# Nanobody variants against a Toprim domain-containing protein

The target was a Toprim domain-containing protein from Candidatus Thermoplasmatota.

Target sequence: MERQELLEALGKGLREVDAVVVEGARDEEALRSLFPWVNVVRLNTGRDMVSLAEELSSLYARILVLTDFDRKGRILGRRLSHLLRSMGVAVDDALRREFASLGLVHVEELPAVIERITTQ

Starting nanobody (VHH), numbered sequentially along the chain: EVQLQASGGGLVQPGGSLRLSCAASGITVGRNVMSWYRQAPGKQREVVATIALYGITYYQDSVEGRFTISRDMAKNTVYLQMNSLKPEDTAVYFCNALNVFSGFREYWGQGTQVTVSS

Computed backbone of the complex, before any changes:
């Protein structure tokens, strides 16, 4: 009940964005394990951030930047979000805050965090 | 009905301290994500501090190290300890509860004024 309701609410938010940017492959695996239909883009592919932001802005109008919530992830996320906004992309800060509100620190932990908060 | 009663604001000199309280009824502070927001004149409301379901805390960069959010489950109350206050902290402070199990439904308290002035 709580798990299904939580996943439905997060999923509804995810359907409102054109793509979700995560840091790496483990983050993508975690997100797709719960939301297999989400269009996920990885930040850690060897491309520079400006080139990635330019590509994303040419393809998508609304993006969730879902980097980790530790200091490094917040810095990466702010840099990418600034670039995307400067190129006319809507960055969904509200949805990012919803993921943070779960007590999520590393995006790859998302399935375990959801299990923990919904079984207690 | 859900009520969030914020209190503890006031006038304080720079470098001083205040402790804000948010007494909750109709919800359980341990089953909601609890936050303090603030709104300065002419600015948008912004989140200051958050305590998540397992006690993980988040702070706005400008207050980290100076402010501490905490909760008392027995009193169903959330606190914001504000130390080393600066004039830029002057704002109305609001208590917020977020229920992640009901589609991220939010509840807001009335604000309490904090003024930092010499």

All structures and outcomes below were computed from models of the binding interface, and none was measured.

## L53R

With L53R, the target was predicted to be held far more weakly than by the starting design, which served as the first reference. In that design, Leu53 of the binder's CDR2 packed against Ile117 on a target helix. With arginine there, no reliable bound arrangement emerged. A long, charged side chain was probably a poor partner for isoleucine, which offers nothing to compensate for the water a charge must shed.

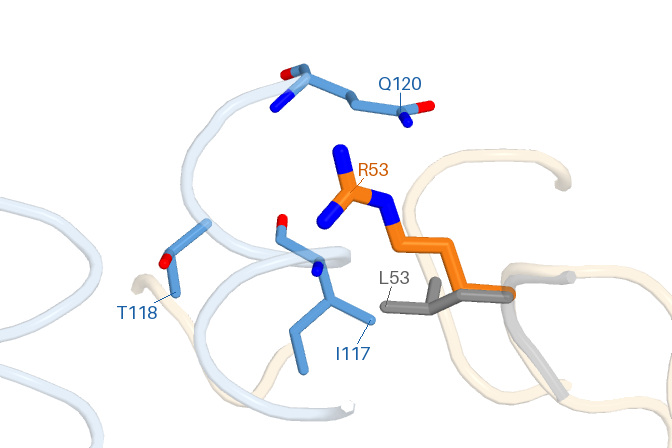
L53R laid onto the earlier design's pose near target Ile117, Thr118 and Gln120, with the old side chain in gray, the new one in orange and target residues in blue. Here and below, any dashes link polar atoms that lie close in one sampled model; the text goes by what most predictions agree on, which may be fewer bonds.

## L53K

If tested, L53K would be expected to come out far behind the reference. Lysine also replaced the binder's hydrophobic contact with target Ile117 by a flexible, positively charged side chain, and the complex again could not be modelled with confidence. The agreement between two differently shaped basic residues suggested that charge was the difficulty, and Leu53 stayed.

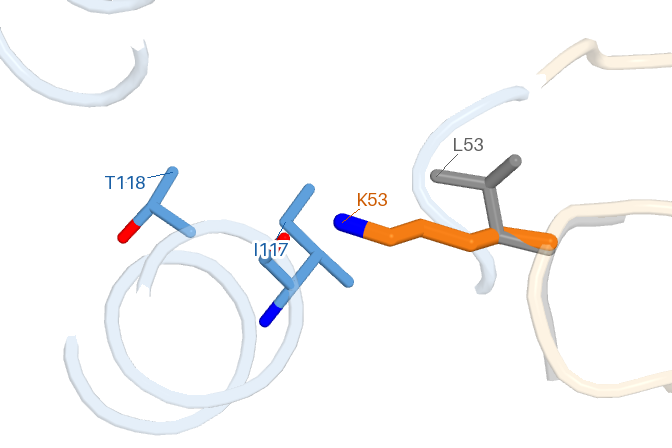
L53K superimposed on the earlier pose, beside target Ile117 and Thr118.

## F101Y

F101Y made predicted binding much weaker. The binder's Phe101, in CDR3, had lain against target Glu2 and Ile117, linking helices from opposite ends of the target chain. Tyrosine adds only a hydroxyl group, yet the variant had no dependable binding mode. The site may have lacked either room or a hydrogen-bonding partner for that group.

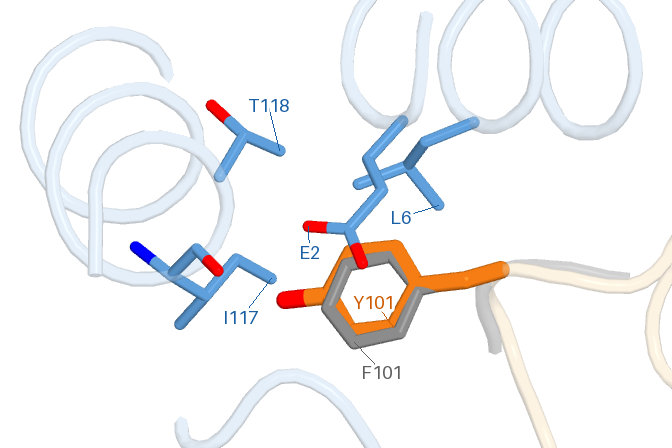
F101Y placed on the earlier pose, with target Glu2, Leu6, Ile117 and Thr118.

## V100T

The modelled interface after V100T was plausibly far less stable. Val100 in the binder's CDR3 had packed against target Leu102, and with threonine the placement of the binder became uncertain. Because the two side chains are almost the same shape, the likely cause was the exchange of a methyl group for a hydroxyl against a nonpolar surface. Valine was retained.

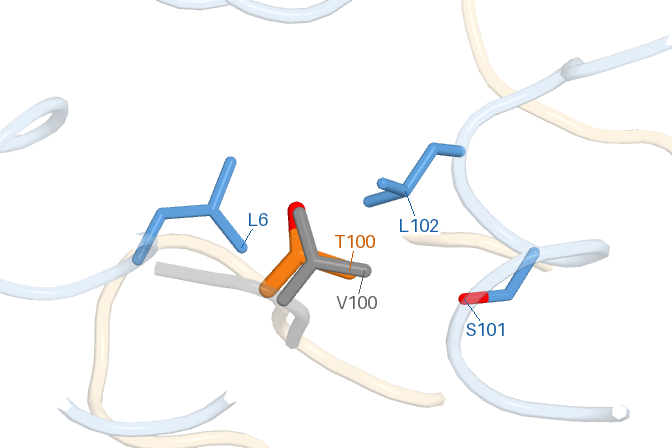
V100T overlaid on the earlier pose, near target Leu6, Ser101 and Leu102.

## N99D/F101Y/E106Q

The binder carrying N99D/F101Y/E106Q greatly underperformed the reference in predicted binding. Of these CDR3 residues, Asn99 and Glu106 had made no consistent contact with the target, whereas Phe101 had rested on target Glu2 and Ile117. No convincing complex was obtained. F101Y had been enough to cause that on its own, so the variant revealed little about the two charge changes.

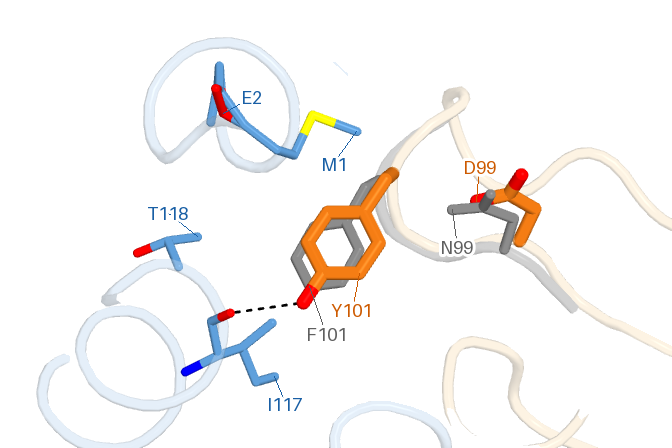
F101Y and N99D, with target Met1, Glu2, Ile117 and Thr118.

## R31P

The binder with R31P was expected to bind the target more avidly than the reference. The mutation removed a salt bridge between Arg31, in the binder's CDR1, and target Glu2, and the proline made no lasting contact of its own. The gains appeared in CDR2. There Ala52 now packed against target Ser101, while Leu53 formed a backbone-to-backbone hydrogen bond with Ser101 and reached target Leu102.

Proline restricts the backbone, and it may have shaped CDR1 in a way that let the neighbouring loop settle closer. An exposed salt bridge often contributes little, since water solvates both partners well. R31P became the reference.

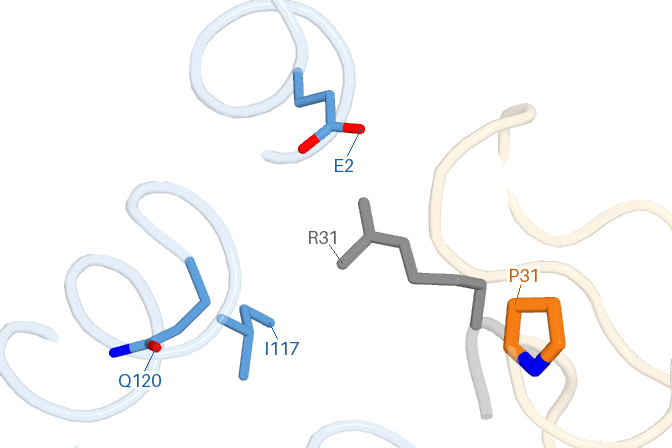
R31P, with target Glu2, Ile117 and Gln120.

## L53V

Adopting L53V on the R31P reference was predicted to leave the target held much more weakly. The binder's Leu53 was by now packed against target Leu102 and Ile117 and hydrogen-bonded through its backbone to Ser101. The valine variant could not be placed reliably. Valine is hydrophobic but shorter and branched next to the backbone, so it may have been unable to preserve this particular arrangement.

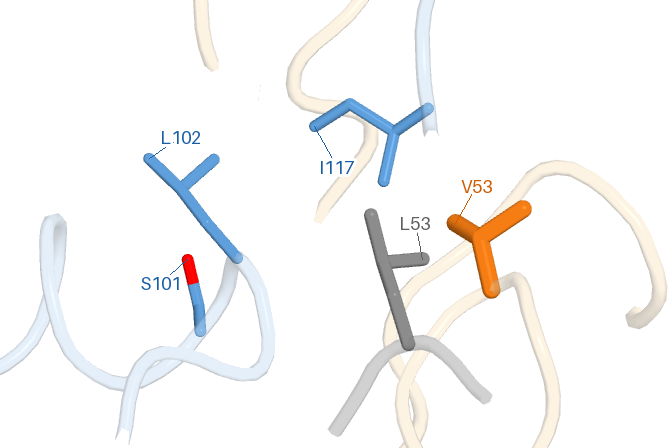
L53V, with target Ser101, Leu102 and Ile117.

## V33T/I56T/Y58L

In a test, V33T/I56T/Y58L would be expected to finish ahead of the reference. In the binder's CDR1, Thr33 kept the packing that valine had made on target Ser101 and added a hydrogen bond to its backbone. In CDR2, Thr56 lay against Gly103 in a target loop, as isoleucine had. Tyr58 had packed on target Phe69 and Ala100 and hydrogen-bonded to the backbone of Ala100 and Leu104, whereas Leu58 kept only the packing on Ala100.

Elsewhere in the binder, the Tyr59 backbone gained a hydrogen bond to target Arg74, and Val100 gained contact with target Ser101. The Ala52 and Leu53 contacts that had appeared with R31P were lost. Thr33 illustrated how a hydroxyl can be useful when a partner is available, but the improvement could not be assigned to any single mutation. All three entered the reference.

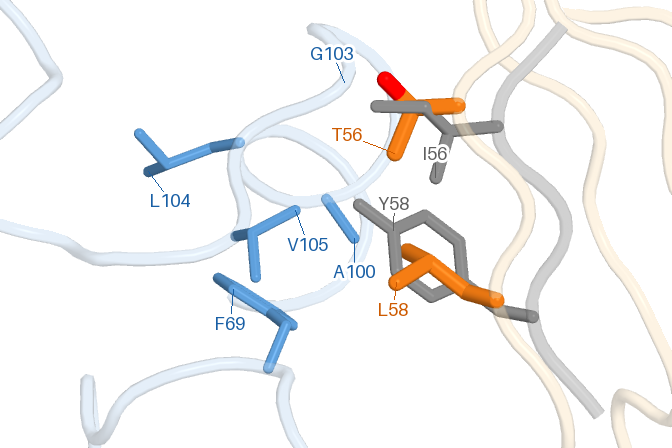
Y58L and I56T, with target Phe69, Ala100, Gly103, Leu104 and Val105.

## L58I

L58I weakened predicted binding. The binder's Leu58 had packed against target Ala100, while isoleucine only grazed Ala100 and Arg74. Since the two residues are isomers, shape was the likely explanation: moving the branch toward the backbone seemed to spoil the fit against the small alanine. Leucine was kept.

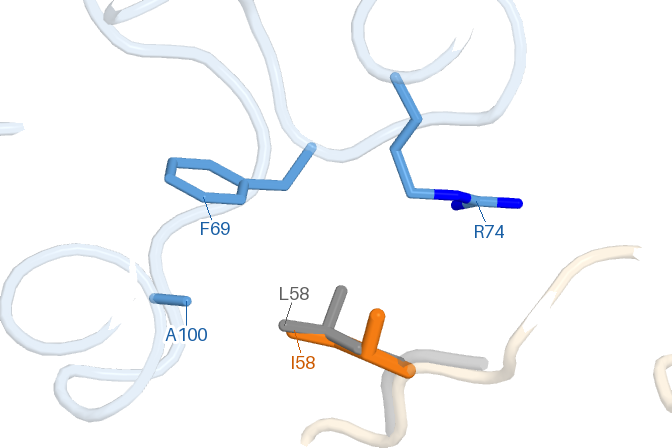
L58I, with target Phe69, Arg74 and Ala100.

## L53P/Y54K/F101W

After L53P/Y54K/F101W, the computed interface was plausibly much less stable. All three binder residues had packed against target Ile117. Tyr54 in CDR2 had also packed on target Arg116 and hydrogen-bonded to its backbone, and Phe101 had touched target Glu2. The variant gave no trustworthy complex. Proline could have distorted CDR2, lysine could have been repelled by Arg116, and tryptophan could have been too large, but these effects were not separable.

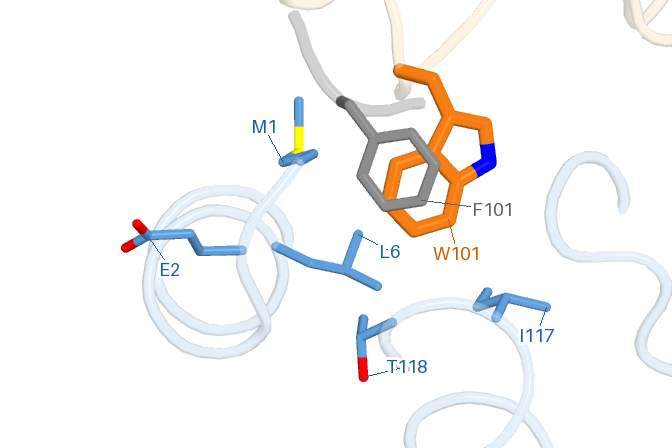
F101W from L53P/Y54K/F101W, with target Met1, Glu2, Leu6, Ile117 and Thr118.

## T33L/Y54D/F101W

Carrying T33L/Y54D/F101W, the binder fell far short of the reference in predicted binding, and its position on the target was unresolved. Leucine removed the hydroxyl from the binder's Thr33, which had hydrogen-bonded to target Ser101. Aspartate replaced the ring that had rested on target Arg116 and Ile117, and any attraction to the arginine did not rescue the combination. F101W, beside target Glu2 and Ile117, was shared with the previous variant and so came under suspicion, although it was not examined alone.

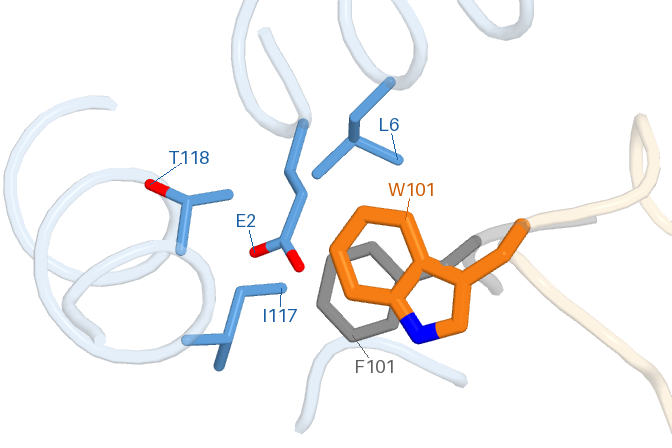
F101W from T33L/Y54D/F101W, with target Glu2, Leu6, Ile117 and Thr118.

## Y59W/L98Y/F104I

The binder with Y59W/L98Y/F104I was expected to bind far less avidly than the reference. Its Tyr59 had bonded to target Arg74 through the backbone, and Leu98 in CDR3 had only brushed target Ser101. Phe104, also in CDR3, had nestled among target Leu6, Ala9, Leu10, Glu98 and Leu102. No well-defined complex formed in the model. Losing the ring from this largely hydrophobic helical site was a plausible cause, though the two bulkier substitutions may also have interfered.

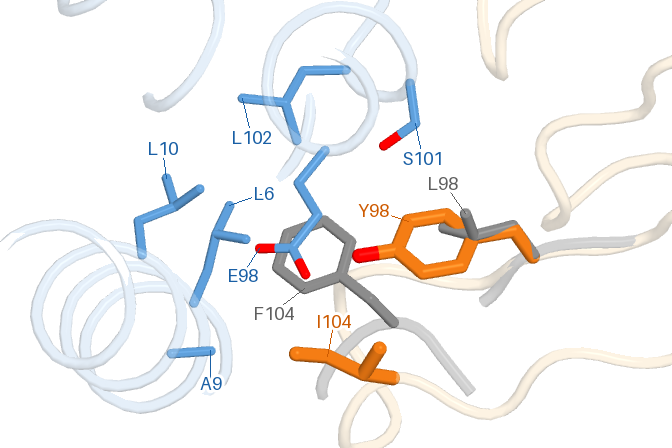
F104I and L98Y laid onto the earlier pose, with target Leu6, Ala9, Leu10, Glu98, Ser101 and Leu102.

## L53V/T56S/Y59E

Were L53V/T56S/Y59E adopted, the predicted hold on the target would be weaker. The binder could still be placed, but each CDR2 mutation gave something up. Val53 lost the packing on target Ile117, Ser56 scarcely reached target Gly103, and Glu59 lacked the backbone hydrogen bond to target Arg74 and formed no stable salt bridge in its place. The binder's Leu58 also shifted from target Ala100 to Arg74. The loop appeared to have loosened overall, and the reference was unchanged.

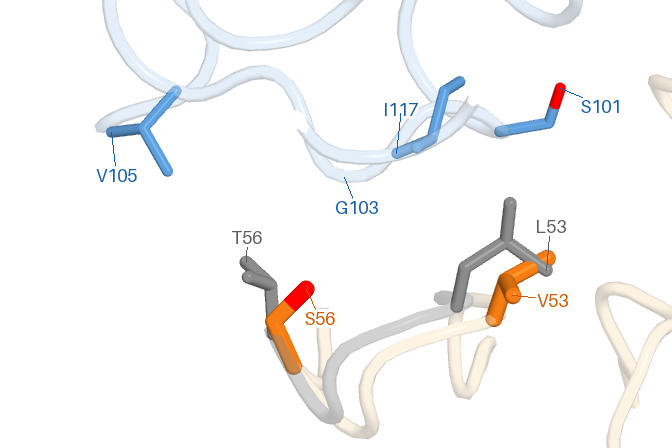
T56S and L53V, with target Ser101, Gly103, Val105 and Ile117.

## T56E/L58I/F101R

If tested, T56E/L58I/F101R would be predicted to trail the reference by a wide margin. In the binder, Glu56 still lay on target Gly103, and Ile58 packed on target Phe69 as well as Ala100. Arg101 touched target Met1 and hydrogen-bonded to the Ile117 backbone, but lacked phenylalanine's packing on Glu2 and Ile117. The binder's Leu53 lost Ile117 too. The new contacts probably did not repay the lost nonpolar packing, although the new charges and L58I, already unfavorable alone, could each have contributed.

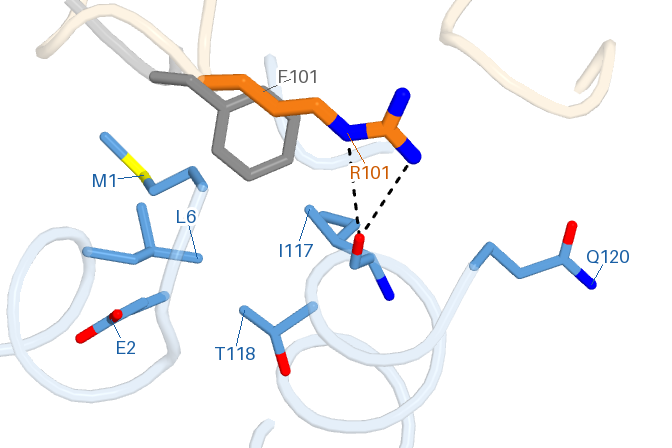
F101R from T56E/L58I/F101R, with target Met1, Glu2, Leu6, Ile117, Thr118 and Gln120.

## L53V in the R31P/V33T/I56T/Y58L background

This time L53V made essentially no difference to predicted binding, and leucine stayed. The binder's Leu53 had packed only against target Ile117 in this reference, and valine gave up that contact at little apparent cost. The same mutation had been very damaging when Leu53 also engaged target Ser101 and Leu102, so its effect seemed to depend on how much the interface relied on that residue. The result also suggested that the decline with L53V/T56S/Y59E owed more to the other two mutations or to the combination.

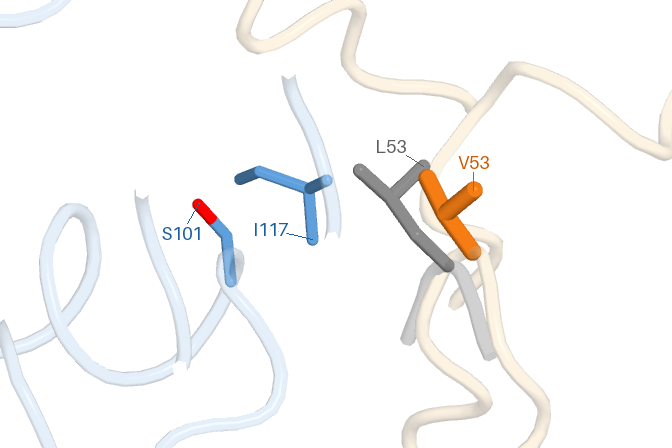
L53V, with target Ser101 and Ile117.

## Y54T

With Y54T, the modelled interface was plausibly more stable. The binder's Tyr54 had packed on target Arg116 and Ile117 and hydrogen-bonded to the Arg116 backbone, while threonine kept only the packing on Arg116. At the same time, the binder's Leu53 moved from target Ile117 to Leu102. The lost contacts could not explain a gain, but the smaller side chain may have allowed CDR2 to sit more comfortably against Leu102. Y54T was carried into the reference.

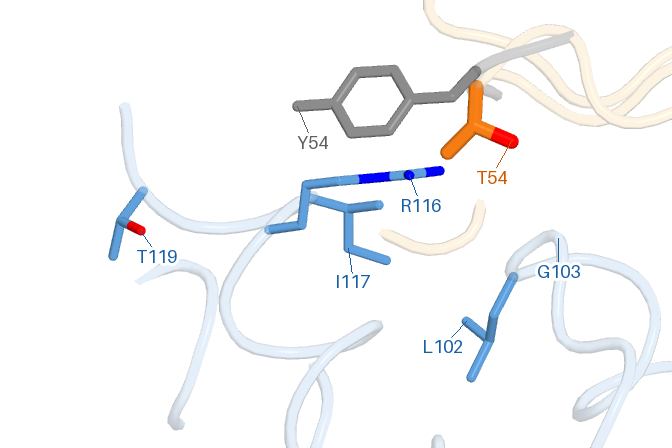
Y54T, with target Leu102, Gly103, Arg116, Ile117 and Thr119.

## L58P

The binder carrying L58P underperformed the reference in predicted binding. Proline lost leucine's packing on target Ala100 and made no persistent contact. The disturbance spread along the binder: Thr56 left target Gly103, framework Asp61 lost its salt bridge to target Arg78, and Leu53 returned from target Leu102 to Ile117. A new hydrogen bond from the Thr54 backbone to target Arg116 did not compensate. Proline's short reach and constrained backbone probably displaced this stretch of the binder.

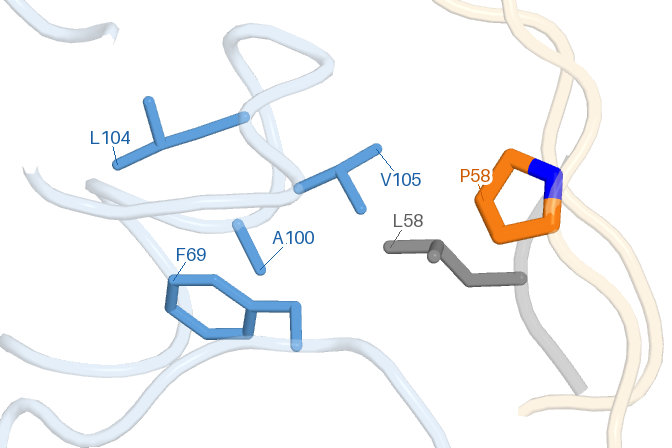
L58P, with target Phe69, Ala100, Leu104 and Val105.

## A52L

With A52L, the binder was expected to bind much less avidly than the reference. Ala52 in its CDR2 had made only glancing contact with target Ser101, Leu102 and Gly103, and the leucine variant had no credible bound arrangement. Light contact did not necessarily mean spare room. Alanine probably occupied a narrow gap that a larger side chain could not enter without pushing the proteins apart.

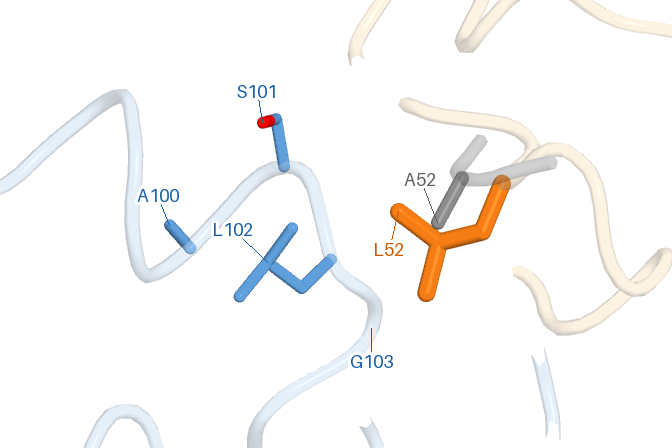
A52L, with target Ala100, Ser101, Leu102 and Gly103.

## F104G

Should F104G be adopted, the target would be held far more weakly, according to the prediction. Glycine removed the entire binder side chain that had packed among target Leu6, Ala9, Leu10, Glu98 and Leu102, and the complex could no longer be modelled reliably. An emptied hydrophobic site and a more flexible CDR3 were both likely costs. As a single mutation, it supported the role of Phe104 as an anchor.

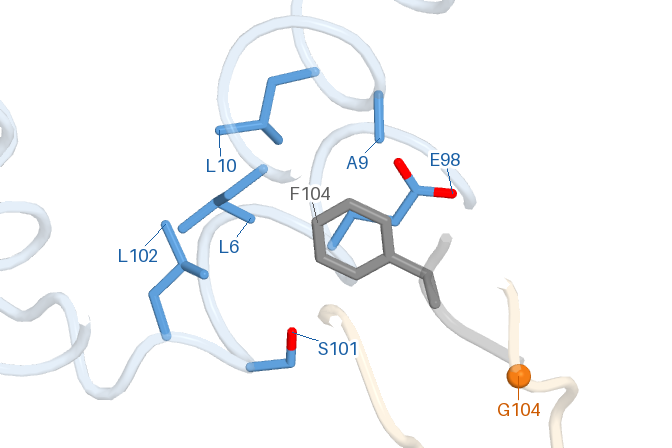
F104G superimposed on the earlier pose, with target Leu6, Ala9, Leu10, Glu98, Ser101 and Leu102.

## The final design

The best design was R31P/V33T/Y54T/I56T/Y58L. It was predicted to bind far better than the starting nanobody, and its interface was modelled with confidence.

Final sequence: EVQLQASGGGLVQPGGSLRLSCAASGITVGPNTMSWYRQAPGKQREVVATIALTGTTLYQDSVEGRFTISRDMAKNTVYLQMNSLKPEDTAVYFCNALNVFSGFREYWGQGTQVTVSS

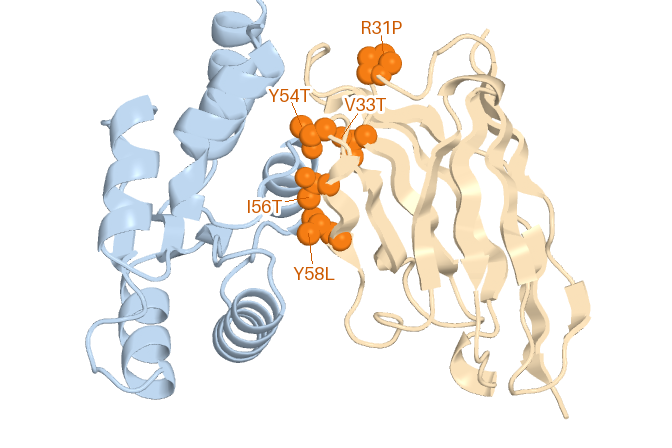
The whole final complex, with the target in pale blue, the binder in pale orange and the side chains that differ from the start as orange spheres.

## What this target wants from a binder

The predictions favored a nonpolar CDR3 set against the target's helices. The binder's Phe104 filled the site around target Leu6, Ala9, Leu10, Glu98 and Leu102, and its Phe101 lay on target Glu2, Ile117 and Thr118. Binder Val100 covered target Ser101 and Leu102, with Leu98 also on Ser101. Adding just a hydroxyl at binder position 101, or swapping one in at position 100, was strongly disfavored.

Around the target stretch from Ala100 to Gly103, the models favored small or medium side chains that fitted closely. In the binder, these were alanine at 52, leucine at 53 against target Leu102, and leucine at 58 against target Ala100. Threonine served at 33, bonding to the target's Ser101 backbone, and at 56, resting on target Gly103, though both arrived in a combined change. Threonine was preferred to tyrosine at 54, beside target Arg116, and proline at 31 was worth more than the original salt bridge. Framework Asp61 paired with target Arg74 and Arg78, and Glu64 with Arg74, but neither was varied, so their importance remained unknown.

The predictions argued against positive charge at binder position 53, bulk at 52, isoleucine or proline at 58, and removal of the ring at 104. Valine at 53 was tolerated in one background but never helped. Overall, they favored keeping the phenylalanines of CDR3 intact while adjusting the fit of CDR1 and CDR2.